# A helical minibinder against a loop-rich phosphatase surface

How does a helical binder grip a surface made mostly of loops, where charged side chains lie beside small hydrophobic patches and exposed backbone? That was the problem posed by this site on a phosphotyrosine protein phosphatase I domain-containing protein from unclassified Desulfuromonadales. All structures and outcomes here were computed rather than measured, and real binding may differ.

Target sequence: MKQRALFLCTDGSCLSPMAAALVNLDFGDRLQTFCAAVTLSSLDPHAAAVTAELGIDIARLAPAPLNHYEREPFDYVITLSDQATDRCPLYFGGVKRQPMSFSDPSLTKGSEEQILAAFRATRDILRQQLGDFFRQQLAQQ

Starting binder, 85 residues: MKEDIKKMLEVMKFAEDEMEPENLAYLVVNNFALLVKYYKLKDSKAVKKFKKLKKKVDSKIKISDEEALKFAYEGIKILKELKAE

In silico complex, binder last:
């Protein structure tokens, strides 16, 4: 039975769909991943672009609003921003509730190339840190 | 608080069919502990019962499926008692 991991970010435009997709890529044999947002927004096309470089189509992932999962049990609830951590309902407590805040690359100002570089850096940091976390969690089982 | 407990109980009901018994017991105990911490709950009858249950669960290295279900059901019952208070 796969363990269930929920990724929660502020608006669902980049962090939680990227995190869910990257963890699914690396751990999809052990984990089922889910993404949600405190206040839904449209997927950022830069998030779609940089995940497509890894062969992932996150445009097919629809982050859910908070109440969509209010009856769902999770083994992991990962909050990806301070606002997500503060707003995460108690009933999303799961077996393990883990804050892991990341900078929002959609706030980057500059040329298109500079914005994409910020999204790639965030993608790579998400993959590294979530990868380290889940490798440790799954090894302890 | 009571609405949070209601939703926690609904999640735990679904978890009975979706989670291994040991993880269900941890879900119940950890969510109850989050509730106590968040609302800064004082030692009522239900909270004292929970603290005893949590000590029993935390003292085990490994919990059999039968024992885990017993702990989970006990925790759910205590949570319902807290909601009724």
């Amino acid at each position: 039975m796969k363990q269930r991991a929920l990724f929660l970010c502020t608006d669902g435009s980049c962090l939680s769909p990227m995190a869910a997709a990257l963890v699914n890529l690396d751990f999809g044999d052990r984990l089922q991943t889910f993404c949600a947002a405190v206040t839904l927004s449209s997927l950022d096309p830069h998030a779609a672009a940089v995940t497509a470089e890894l062969g992932i189509d996150i445009a097919r992932l629809a982050p859910a609003p908070l109440n969509h999962y209010e009856r769902e049990p999770f083994d992991y609830v990962i909050t990806l921003s301070d606002q997500a951590t503060d707003r995460c309902p108690l009933y999303f407590g799961g077996v393990k509730r883990q804050p892991m805040s990341f900078s929002d690359p959609s706030l980057t100002k500059g040329s298109e190339e500079q914005i994409l570089a910020a999204f790639r850096a965030t993608r790579d940091i998400l993959r590294q840190q979530l990868g380290d976390f889940f490798r440790q969690q799954l090894a302890q089982q | 608080m009571k609405e949070d407990i209601k939703k926690m109980l609904e999640v735990m009901k679904f978890a009975e069919d979706e989670m291994e018994p040991e993880n269900l017991a941890y879900l119940v105990v950890n969510n109850f502990a989050l509730l106590v911490k968040y609302y800064k709950l004082k030692d009522s009858k239900a909270v004292k019962k929970f603290k005893k249950l949590k000590k029993k669960v935390d003292s085990k290295i490994k919990i059999s499926d039968e024992e885990a279900l017993k702990f989970a059901y006990e925790g759910i019952k205590i949570l319902k008692e807290l909601k009724a208070e």

The binder's helix 1 lay against target E70, R71, P73, L90 and Y91, while helix 2 reached target D75, L90 and the G93–V95 loop. Each mutant was built on the current lead, initially the starting design, and compared with it.

## The end of helix 1 and the loop beyond

E18S+E20K was predicted to be equivalent to the current lead and was not kept. In the binder's loop, E18 had grazed target M1 and P73, and E20 had grazed M1. Serine still brushed P73, lysine found no steady partner, and binder L34 lost its contact with target G93. Neither glutamate appeared essential.

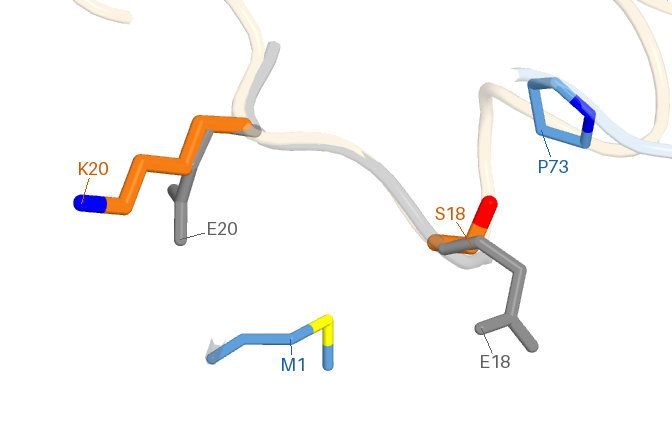
E18S+E20K near target M1 and P73, with old side chains in gray, new ones in orange and target residues in blue. Each close-up shows one of several predicted models, with close polar atoms joined by dashes; the discussion ignores those that don't recur across predictions.

Predicted affinity for A15E+E20N was severely compromised, and the pair was dropped. Binder A15 had rested against target P73, but the mutant could not be placed reliably. I suspect that a long, charged side chain fitted poorly against the proline ring, although the change at position 20 may have contributed.

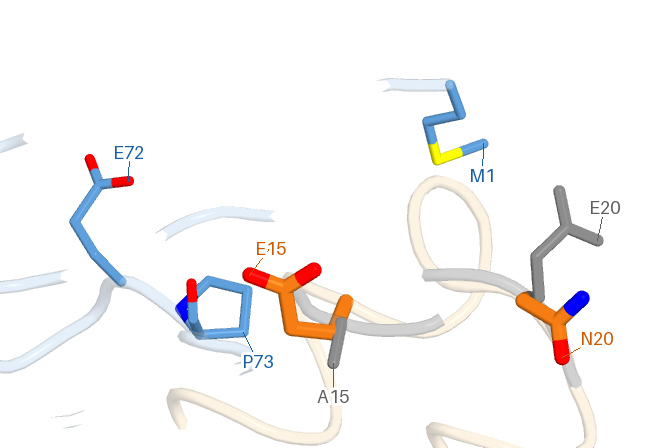
A15E+E20N laid onto the earlier design's pose, near target M1, E72 and P73.

## Helix 2 along the glycine loop and D75

N30M+L34D seemed to diminish modelled affinity and was discarded. Binder N30 had hydrogen-bonded to the backbone of target V95, and L34 had lain against target G93. Methionine cannot replace that amide, and aspartate puts charge where a hydrocarbon was. Either could have mattered, and the mutant's pose was too uncertain to say more.

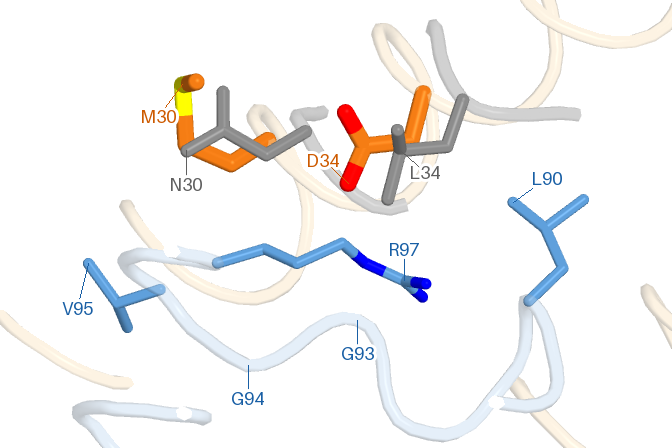
N30M+L34D near target L90, G93, G94, V95 and R97.

Introducing L27I gave looser predicted binding, so leucine stayed. It had sat against target G94, and the isoleucine mutant had no dependable pose. Glycine lets a partner come very close to the backbone, so moving the side chain's branch point may have spoiled a snug fit.

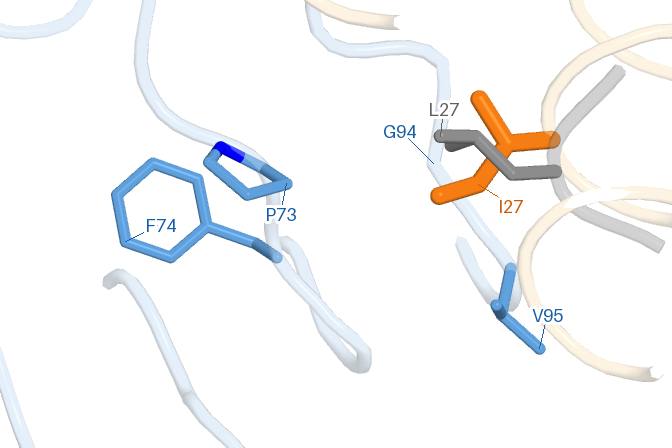
L27I near target P73, F74, G94 and V95.

With N23R swapped in, the design was predicted to be a much stronger binder and became the current lead. Asparagine had hydrogen-bonded to target D75, whereas arginine formed a salt bridge with it and also leaned on target V95. Binder M19 gained contact with target F74, while N31 and L34 let go of G93. Arginine probably suited this spot because it offers both a charged tip and a long aliphatic stem.

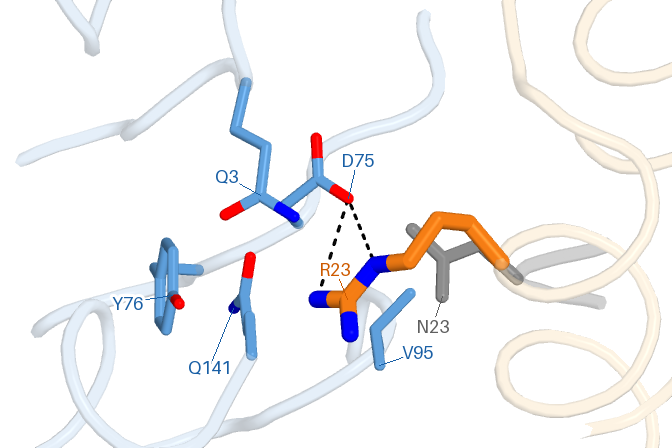
N23R near target Q3, D75, Y76, V95 and Q141.

## The periphery and the outer helices

D4N+E18R was predicted to be stronger than the current lead and replaced it. The contacts did not explain why: binder position 4 still touched target L90, position 18 still touched P73, and a salt bridge from binder E10 to target R71 disappeared. Both changes made the binder more positive, which might suit the target's acidic E70, E72 and D75.

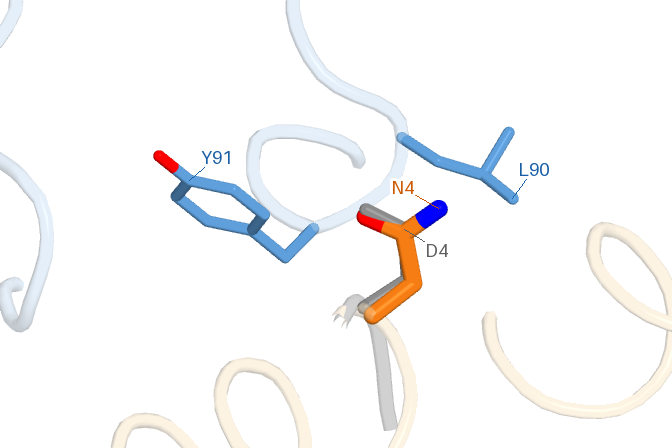
D4N beside target L90 and Y91.

Predicted affinity for K70S was unaltered, and the lead stood. This binder position, on helix 4, made no lasting contact with the target as either lysine or serine.

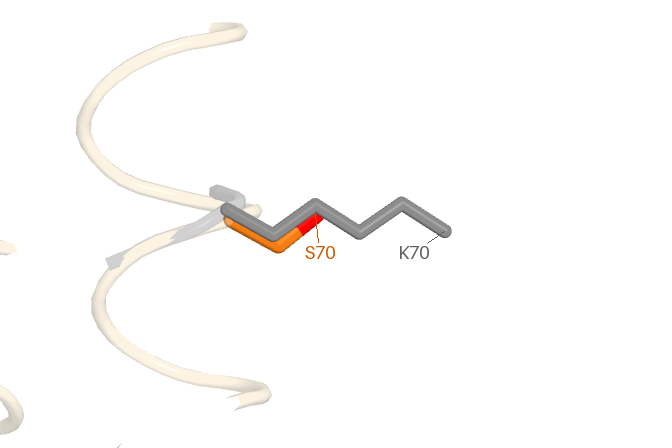
K70S, with no target residue close enough to be drawn.

N4D seemed to leave modelled affinity intact and was not adopted. Either side chain at the start of helix 1 lay against target L90, and the bridge from binder E10 to target R71 returned. Since this reversal cost nothing evident, E18R was the likelier source of the earlier gain.

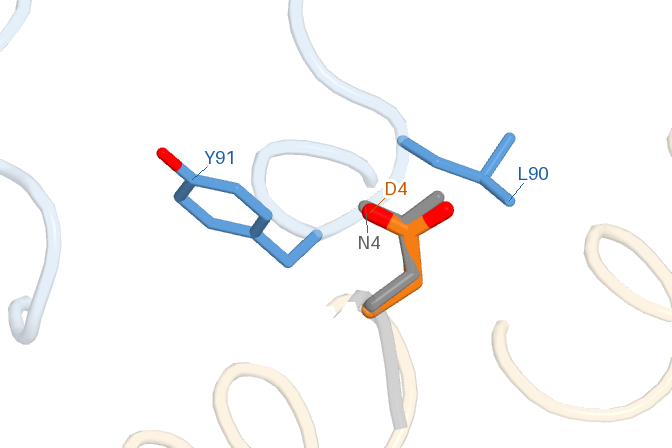
N4D beside target L90 and Y91.

Introducing D58E left predicted binding steady, and it was not retained. The change lengthened an acidic side chain on binder helix 3, but neither version engaged the target.

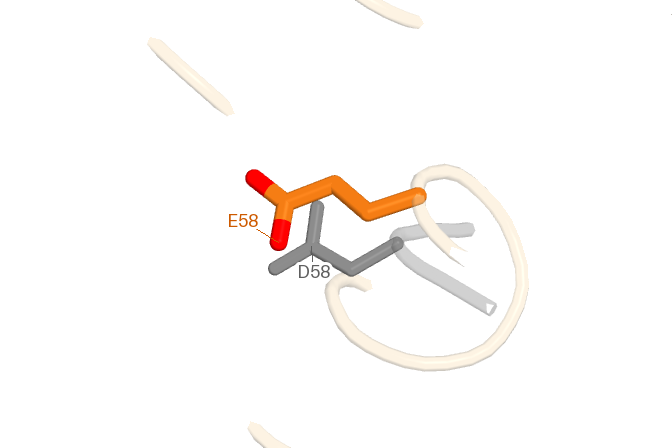
D58E, with no target residue within drawing range.

With D17E swapped in, the design was expected to bind just like the current lead, which stayed. Aspartate at this binder loop position had no regular partner, and the longer glutamate only skimmed target M1. The bridge from binder E10 to target R71 appeared again, without evident benefit.

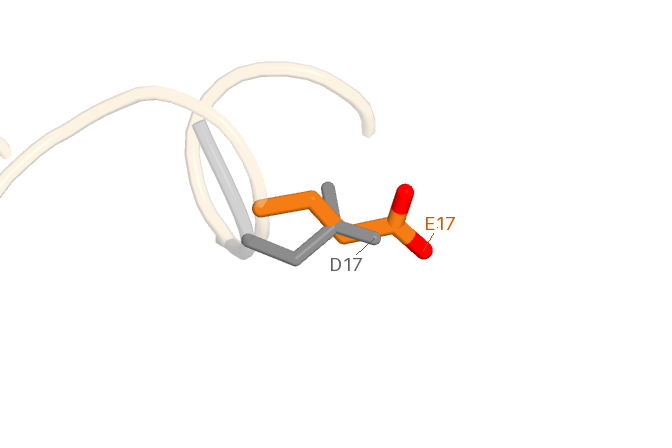
D17E, with no target residue near enough to show.

E20Q was predicted to be equivalent to the current lead and was set aside. Binder E20 had rested on target M1, and glutamine touched it only lightly. Neither the charge nor this contact seemed to count for much.

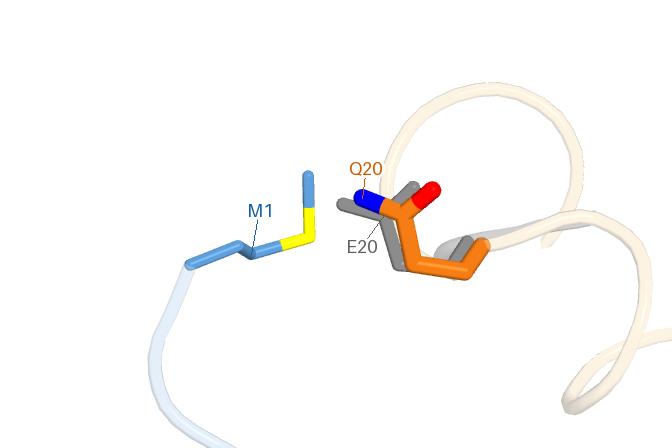
E20Q beside target M1.

## The polar and hydrophobic contacts of helix 2

Predicted affinity for R23Q was compromised, so arginine remained. Glutamine kept the contact with target V95 but offered D75 a hydrogen bond in place of the salt bridge, and binder E10 regaining target R71 did not compensate. With both neutral amides faring worse than arginine, positive charge looked important here.

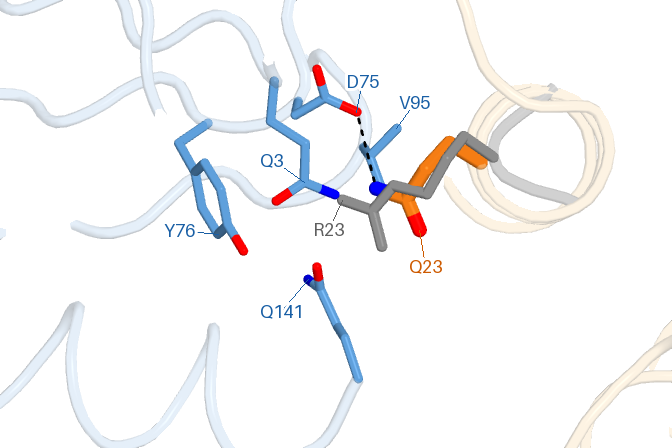
R23Q near target Q3, D75, Y76, V95 and Q141.

L34Q seemed to diminish modelled affinity and was rejected. In the current lead, binder L34 lay against target L90, whereas glutamine contacted target R97 instead. Losing the leucine pair probably cost hydrophobic burial, which would also fit the earlier result with aspartate at this position.

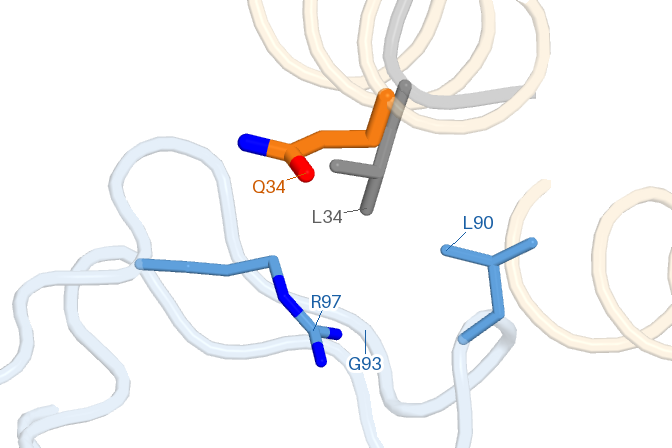
L34Q near target L90, G93 and R97.

## Helix 1 across E70 to P73

Introducing A15N+L35I gave far looser predicted binding, and neither change was kept. Like alanine, binder N15 touched target P73, and it added a hydrogen bond to the R71 backbone. However, binder V11 and R18 lost P73, and K7 lost its salt bridge to target E70, while L34 picked up target R97. Position 35 only grazed target L90 before and after. The larger residue at 15 may have displaced helix 1, though a role for L35I could not be excluded.

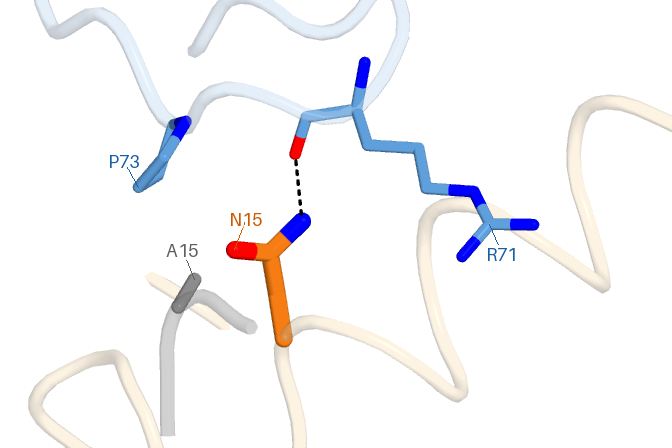
A15N beside target R71 and P73.

With E10Q swapped in, the design was expected to match the current lead, which was retained. Both side chains merely brushed target R71, suggesting that the intermittent salt bridge from this binder position contributed little.

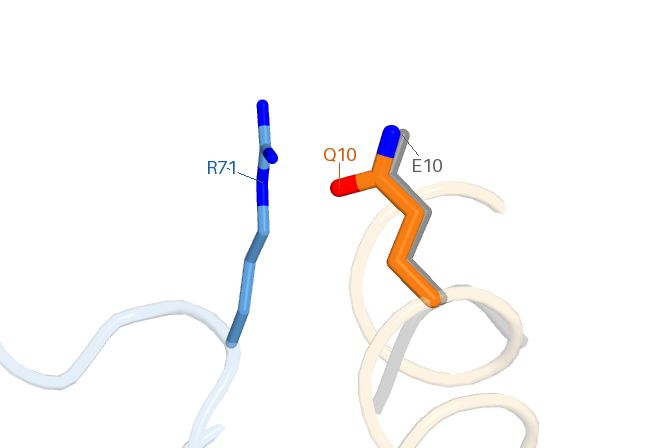
E10Q beside target R71.

K7N+V11K was predicted to be far weaker than the current lead and was dropped. Binder N7 kept lysine's contact with target Y91 but lost the salt bridge to E70. Binder K11 gave up valine's packing against target R71 and P73, instead touching Y91 and hydrogen-bonding to the backbone of E70 and E72. Those bonds apparently could not repay the losses, though the two changes were not separated.

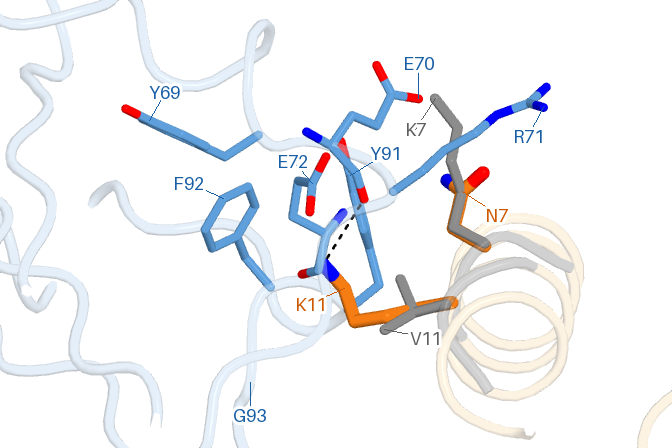
K7N+V11K near target E70, R71, E72 and Y91.

## What the target wants

The best design carried D4N+E18R+N23R, had a confidently modelled interface and was predicted to bind far better than the start.

Final binder: MKENIKKMLEVMKFAEDRMEPERLAYLVVNNFALLVKYYKLKDSKAVKKFKKLKKKVDSKIKISDEEALKFAYEGIKILKELKAE

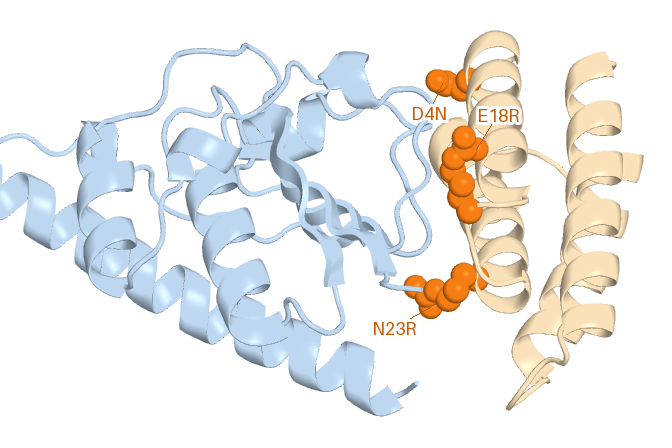
The final complex, with the target in pale blue, the binder in pale orange and side chains that differ from the start as orange spheres.

The predictions most clearly favored arginine at binder position 23, pairing with target D75 and lying against V95, and leucines at 27 and 34, against target G94–V95 and L90. Arginine at 18 probably helped. Evidence from paired changes also supported a small A15 and a hydrophobic V11 against target P73, K7 opposite target E70, and the N30 amide at the target V95 backbone. Binder M8, F14, M19, N31 and Y38 completed the interface but were never varied.

Binder positions 4, 10, 17, 20, 58 and 70 tolerated the single changes tried. The predictions argued against neutral amides at 23, isoleucine at 27, polar residues at 34 and, less certainly, larger polar residues at 11 or 15, where new backbone hydrogen bonds came with lost packing.